# Editing a minibinder against a phage regulatory CII family protein

The target was a phage regulatory CII family protein from Desulfovibrio.

Target sequence: MKGEIIRQAQQAVLEGGKPAREVAEAIGKPYSTLLRELNPFDAQAKLGAETLLEIMRVTDNVDPLRTMAKALGFELVGVCLHARAARSRRSRLDEERDRAAESV

Starting binder sequence: MKEEVVEKVVEILRRLYREGKLNGSNYGEVRKEIRRELKGEISEDLLMVLLLYFAMEFDPEEDSEEELDEALDRAVDRFLAAQ

Here is the predicted structure of the unmutated complex.
């Protein structure tokens, strides 16, 4: 648990399929500064909450946020794509029919 | 002893670059390959830090092979100094 947030941020930046330099550019932060903030051996550079948010936004990877939510007893629900597939197909008429049939 | 493991990582990075298997967006695959070849001699956390120092010194997309050896030397120096 400790260090998991920073590890997930490292992975989002270095392993996310977008060049890490492009991530830094999209955030508006110098590349070397971003890498220093991701480096736990650098005592002077700390990863700020706003930078972490921008990392998640630019990389489309919310694993750090999901980890924080789980640690606090919450779950994430995606809102920008919630119309796609998650809701309607599981709640079929078959479920209603099955419940009615079982009450006999 | 740690220096010997770091030198092995350096050799793997050099080889992966020459084979065209190192770019700025596949460090996950690179990390897994290094761990596999070293059979766990270096921890995941230490390897990621070494790769961060390497990424600060060398961009596989923009830098040339001629810059690779010097970049590896600088990355190793920073890594060892930070421990």
């Amino acid at each position: 648990m400790k260090g998991e947030i920073i590890r997930q941020a490292q992975q989002a930046v270095l392993e996310g399929g977008k060049p890490a330099r492009e991530v830094a550019e999209a955030i508006g932060k110098p590349y070397s500064t971003l890498l220093r903030e991701l480096n736990p051996f650098d005592a002077q550079a700390k990863l700020g909450a706003e930078t972490l948010l921008e990392i998640m936004r630019v990389t489309d990877n919310v694993d750090p946020l999901r980890t924080m939510a789980k640690a606090l007893g919450f779950e994430l629900v995606g809102v920008c794509l919630h119309a796609r597939a998650a809701r309607s197909r599981r709640s079929r008429l078959d479920e209603e029919r099955d419940r009615a049939a079982e009450s006999v | 002893m740690k220096e010997e493991v770091v030198e092995k990582v350096v050799e793997i990075l050099r080889r992966l670059y020459r084979e065209g298997k190192l770019n700025g967006s596949n460090y996950g695959e690179v990390r897994k390959e290094i761990r596999r070849e070293l059979k766990g001699e270096i921890s995941e956390d230490l390897l990621m830090v070494l790769l961060l120092y390497f990424a600060m010194e060398f961009d596989p997309e923009e830098d040339s092979e001629e810059e690779l050896d010097e970049a590896l030397d600088r990355a190793v120096d920073r890594f060892l100094a930070a421990q």

Every structure and binding outcome here was computed rather than measured, with designs judged by how their predicted interfaces scored.

Round 1. The edit was L52→I, in the binder's third helix, where leucine had packed against target Q10, L14, L38 and N39. Predicted binding was stronger, and this design became the current lead. Isoleucine kept those partners and added target L35. It is the same size as leucine but branches closer to the backbone, a shape that probably fitted this largely nonpolar patch more closely.

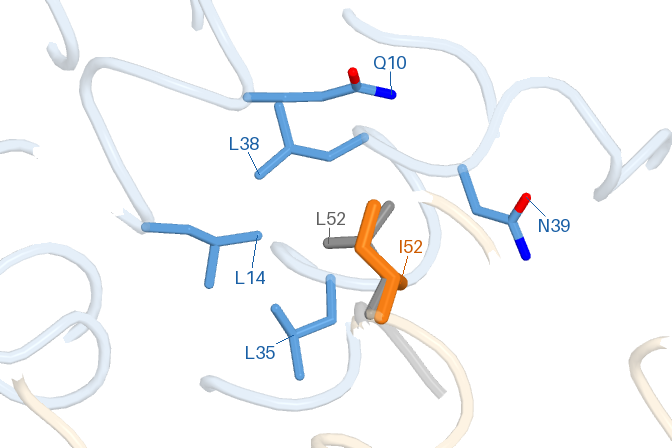
L52→I is shown among target Q10, L14, L35, L38 and N39, with the old side chain gray, the new one orange and target residues blue. In every panel, a dashed line is a polar contact in that particular model; only those that persist from model to model count as bonds in the text.

Round 2. The edits were G28→K + A55→V. G28, in the binder's second helix, had only grazed target L14 and E15, while A55, in the third, had brushed Y31 and L35. Computed binding was essentially unchanged, so neither edit was kept. K28 rested against E15 and V55 against L35, but binder S25 lost target P19 and binder Y27 stopped packing against L14. The gains and losses may have cancelled.

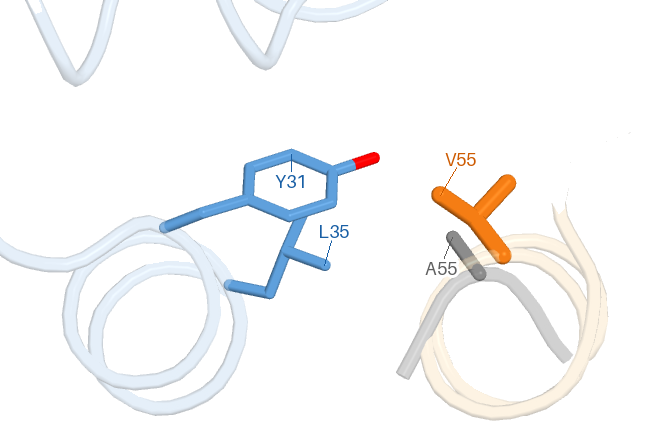
A55→V is shown beside target Y31 and L35.

Round 3. L46→W replaced a third-helix leucine that had leaned on target F41. The variant scored far below the current lead and was dropped. No reliable bound arrangement emerged, so its contacts could not be read. Tryptophan can stack well with phenylalanine, but its rigid double ring may have needed more room than this spot offered.

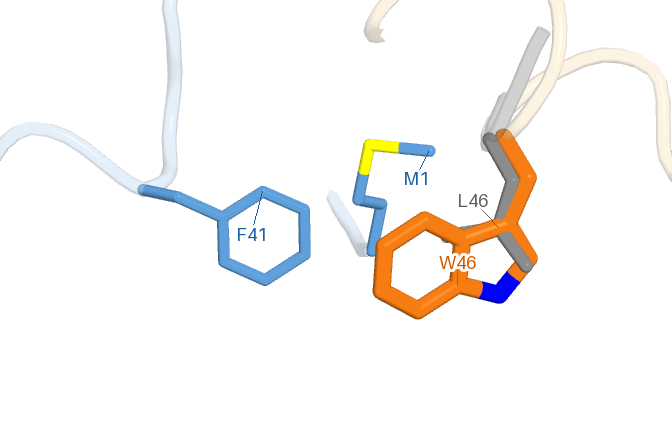
L46→W is shown with target M1 and F41.

Round 4. I52→M changed the residue nestled among target Q10, L14, L35, L38 and N39. Predicted binding was much weaker, and isoleucine stayed. The complex could not be modelled with confidence. Leucine and isoleucine are both branched, whereas methionine is longer, unbranched and more flexible, which suggested that this site needed a particular shape as well as a nonpolar surface.

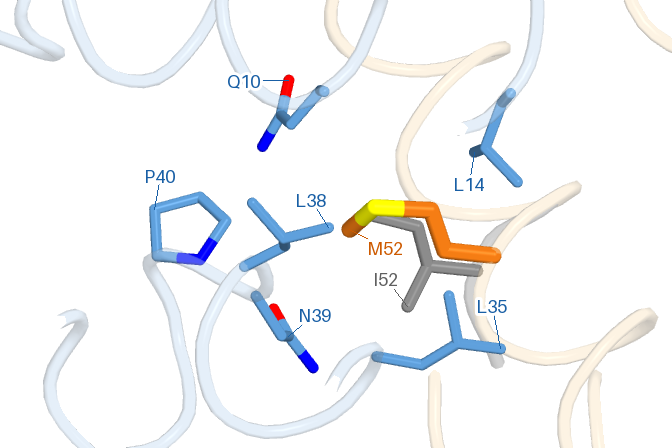
I52→M is shown among target Q10, L14, L35, L38, N39 and P40.

Round 5. The edit M48→R altered a third-helix methionine that had touched target Q10 and E15. Computed binding went up, and the variant became the current lead. Arginine formed a salt bridge with E15 and packed against target R7 and Q11, while binder Y53 lost a contact with F41. A long side chain with a charged tip probably suited these polar neighbors, despite bringing a positive charge close to that of R7.

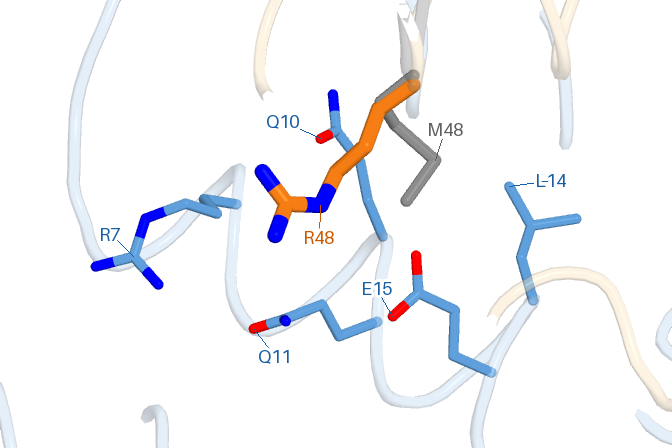
M48→R is shown with target R7, Q10, Q11, L14 and E15.

Round 6. V49→L lengthened a third-helix side chain that had sat against P40 and F41 in a target loop. The result was a much poorer predicted binder and was discarded. Leucine kept F41 but lost P40. Binder L46 also lost F41, and the backbone hydrogen bond from binder G24 to target A20 disappeared. The larger side chain may have wedged the proteins apart enough to disturb distant contacts.

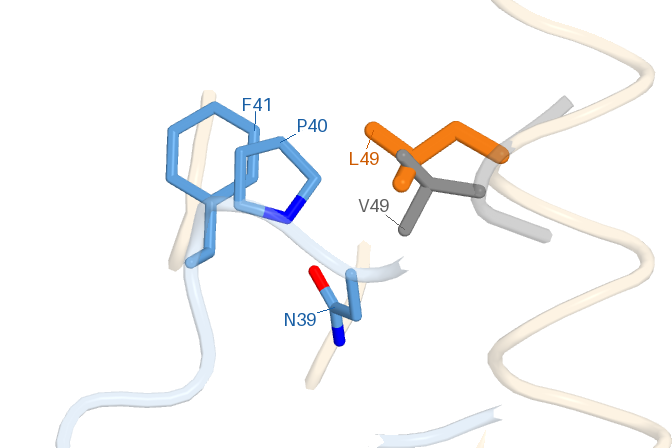
V49→L is shown against target N39, P40 and F41.

Round 7. The edits S25→A + D63→E both lay in binder loops. S25 had touched target K18 and P19, and D63 had no consistent partner. This design scored above the current lead and replaced it, carrying both edits forward. A25 kept only P19, and E63 stayed clear of the target. Elsewhere, binder A55 gained a backbone hydrogen bond to target Y31, and binder D59 packed against R21. Alanine may have suited the nonpolar proline ring, but neither edit was tested alone, so neither could be credited.

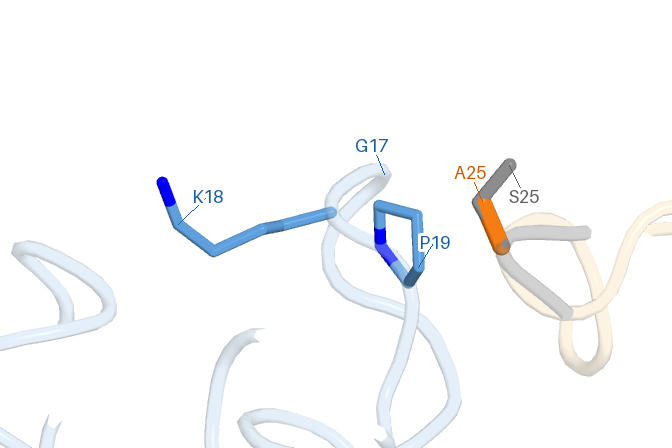
S25→A is shown beside target G17, K18 and P19.

Round 8. In V49→L + A82→L, the valine had contacted target P40 and F41, and the alanine, in the binder's fourth helix, had also touched F41. Computed binding went down sharply, and both edits were rejected. There was no trustworthy model of the complex. Two larger side chains might have crowded F41, but V49→L had been damaging alone, so the effect of A82→L remained unknown.

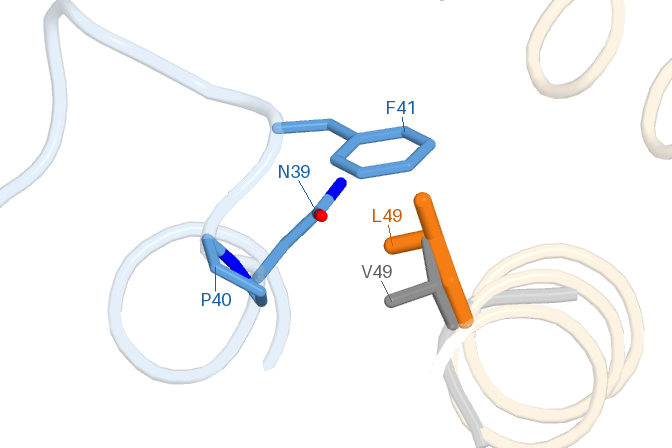
V49→L is laid onto the earlier design's pose, near target N39, P40 and F41.

Round 9. V49→L + A55→E combined two third-helix edits. V49 had rested on target P40 and F41, and the backbone of A55 had hydrogen-bonded to Y31. The pair gave a far poorer predicted binder, leaving the current lead in place. The prediction did not settle on a dependable pose. The leucine could have accounted for the drop, so this round said little about the glutamate.

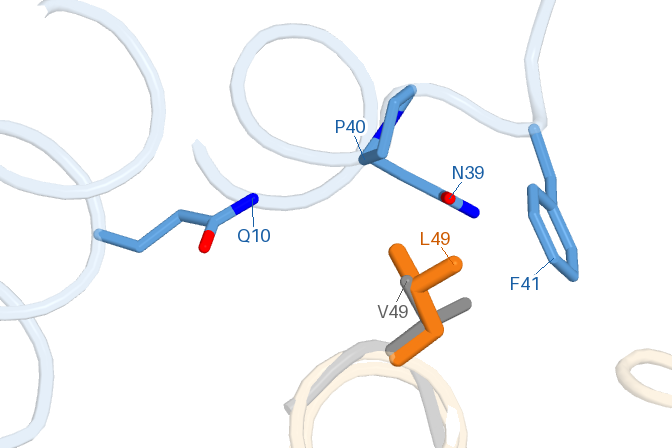
V49→L is superimposed on the earlier design's pose, with target Q10, N39, P40 and F41.

Round 10. V49→L was applied alone to the current lead, again replacing the valine against target P40 and F41. Predicted binding was far weaker, and valine was retained. As in round 6, leucine touched only F41, and binder L46 lost that ring. This time binder I52 also lost target L35 and L38. One extra carbon apparently unseated the neighboring nonpolar contacts along the helix.

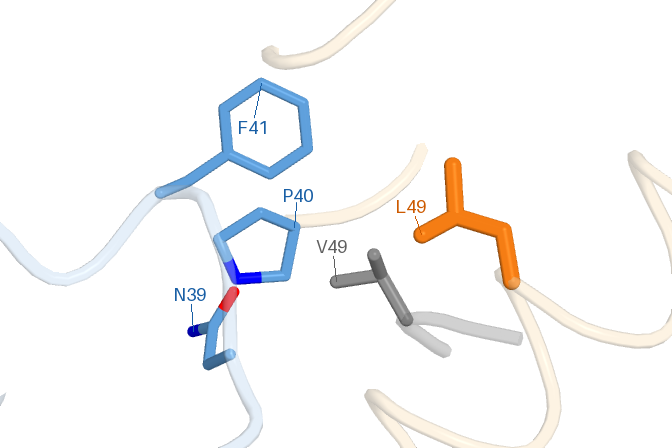
V49→L is shown next to target N39, P40 and F41.

Round 11. A55→E on its own replaced the alanine whose backbone had bonded to target Y31. It scored well below the current lead and was set aside. No credible placement on the target was found. Valine had been tolerated here alongside G28→K, so a little extra bulk seemed acceptable. Glutamate's greater length, or the cost of shielding its charge from water near Y31 and L35, was the likelier problem.

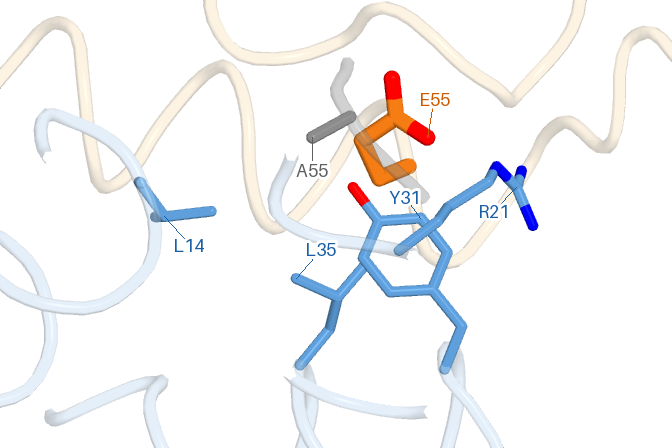
A55→E is shown with target L14, R21, Y31 and L35.

Round 12. The edit was R15→K, in the binder's first helix, where arginine had made no lasting contact with the target. Computed binding hardly moved, and the current lead stood. Lysine found no partner either. Exchanging one long, positive side chain for another away from the interface probably left the binding surface as it was.

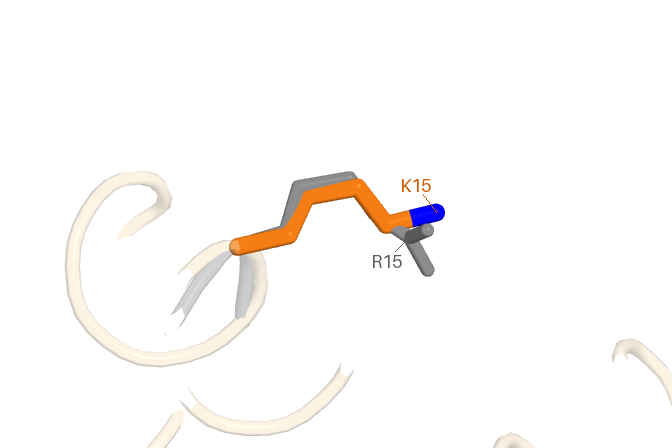
R15→K is shown, with no target residue near enough to draw.

Round 13. R31→I changed a second-helix arginine that had formed a salt bridge with target E15. Predicted binding was weaker, so arginine stayed. Isoleucine touched E15 but could not pair with its charge. The binder also lost its hydrogen bonds from G24 to target A20 and from A55 to Y31, along with the contact of A25 with P19. Binder D45 gained a salt bridge to target R7, apparently too little to compensate. The R31 bridge may have helped hold the surrounding interface in position.

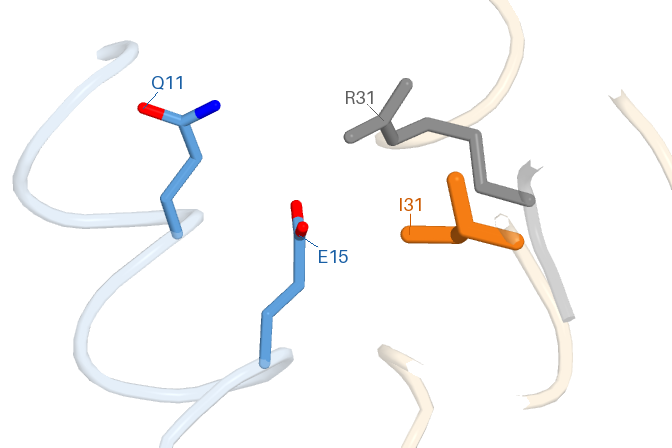
R31→I is shown near target Q11 and E15.

Round 14. The edits were E19→K + V49→L. E19, in the binder's first helix, had no regular target partner, while V49 had packed against P40 and F41. Computed binding went down steeply, and neither edit was adopted. K19 stayed off the target, and L49 lost P40. Binder L46 again lost F41, and I52 lost L35 and N39. The resemblance to round 10 pointed to the leucine, leaving the charge reversal unjudged.

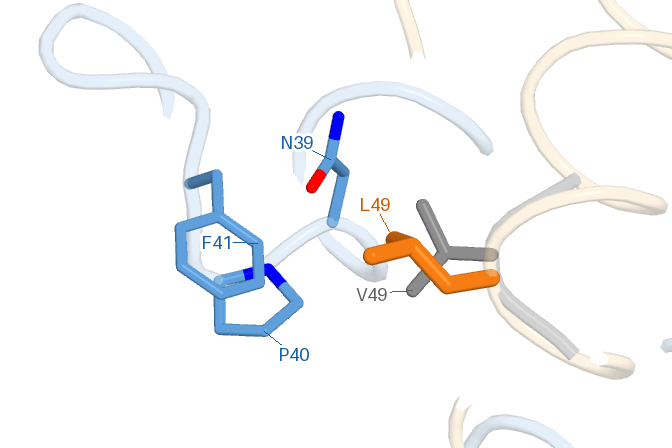
V49→L is shown alongside target N39, P40 and F41.

Round 15. G24→Y put an aromatic side chain on a binder loop residue whose backbone had hydrogen-bonded to that of target A20. The variant was a far poorer predicted binder and was not kept. The binder shifted, the A20 bond was lost, and tyrosine only skimmed target Y31. Binder A55, D59 and F79 lost contacts with Y31, R21 and F41, respectively. Glycine probably allowed a close approach or a backbone turn that tyrosine could not match.

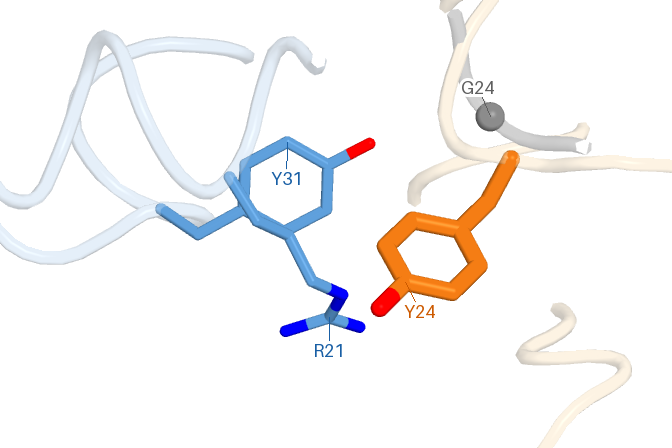
G24→Y is shown with target R21 and Y31.

Round 16. V6→K + V10→K replaced two valines in the binder's first helix, neither of which had touched the target consistently. The design scored far below the current lead and was discarded. Its bound structure was too uncertain to interpret, and target contacts did not explain the drop. One or both valines may have supported the binder's own fold, which charged lysines could have disrupted.

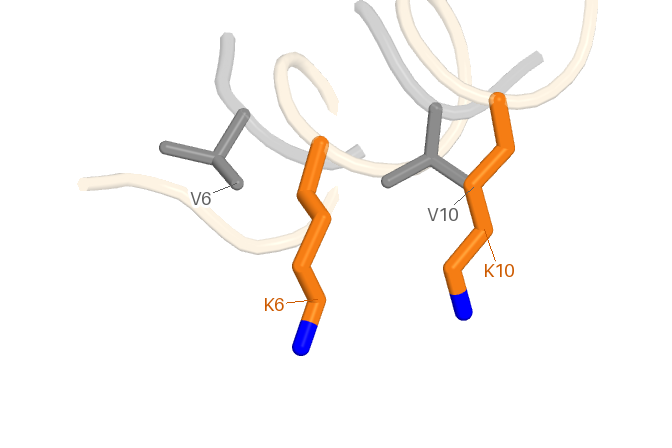
V6→K + V10→K is laid onto the earlier design's pose, with no target residue close enough to draw.

Round 17. E44→R + V49→L altered the third helix, where E44 had lacked a stable target contact and V49 had met P40 and F41. Predicted binding was much weaker, and the current lead was unchanged. R44 gained no partner, and L49 held only F41. Binder L46 lost F41, R48 stopped packing against R7, and I52 lost L35. Leucine was again the likely cause, and the arginine did not rescue it.

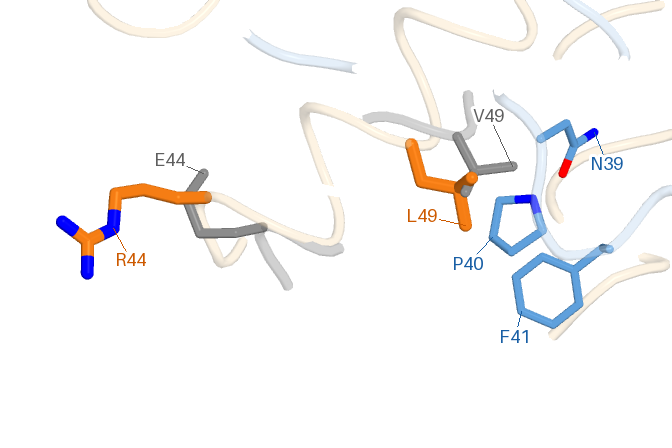
V49→L + E44→R is shown with target N39, P40 and F41.

Round 18. Y27→I changed a second-helix tyrosine that had both packed against target L14 and shared a backbone hydrogen bond with it. Computed binding went down a long way, and tyrosine was kept. No convincing complex was predicted. Isoleucine has the backbone groups needed for that bond, but it lacks the broad ring, and its branching may have distorted the local helix.

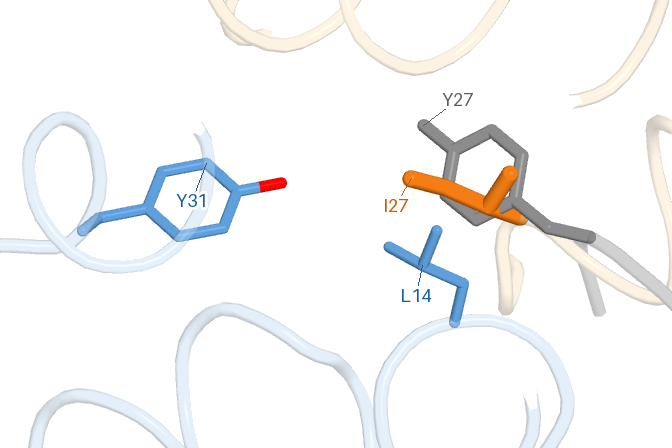
Y27→I is shown beside target L14 and Y31.

The best design overall was the lead from round 7, carrying S25→A + M48→R + L52→I + D63→E. It scored far above the starting binder, and its interface was predicted with confidence.

Final binder sequence: MKEEVVEKVVEILRRLYREGKLNGANYGEVRKEIRRELKGEISEDLLRVLLIYFAMEFDPEEESEEELDEALDRAVDRFLAAQ

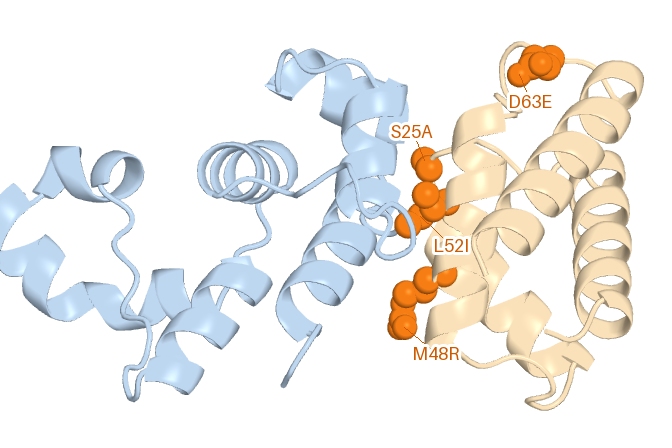
The whole final complex is shown with the target pale blue, the binder pale orange and side chains that differ from the start as orange spheres.

For this target, the predictions favored closely fitted nonpolar side chains on the binder's third helix. Position 52 did best with isoleucine against target L14, L35 and L38. Position 49 needed compact valine against P40 and F41, and position 46 preferred leucine to tryptophan. Binder F79, A82 and Q83 also contacted F41, while Y53 hydrogen-bonded to N39 and M56 lay against L35 and R36, though none of these was tested alone.

Around that center, the predictions favored glycine at 24 for the backbone bond to target A20, tyrosine at 27 against L14, and a small, uncharged residue at 55 near Y31. They also favored arginine at 31, paired with target E15, and at 48, although R48 packed against R7 in the final model without its earlier bridge to E15. Binder D59, never edited, formed a salt bridge with target R21.

The changes to avoid, by these predictions, were added bulk at 24, 46 or 49, methionine at 52, glutamate at 55, isoleucine at 27 or 31, and lysines together at 6 and 10, which may have mattered through the binder's fold.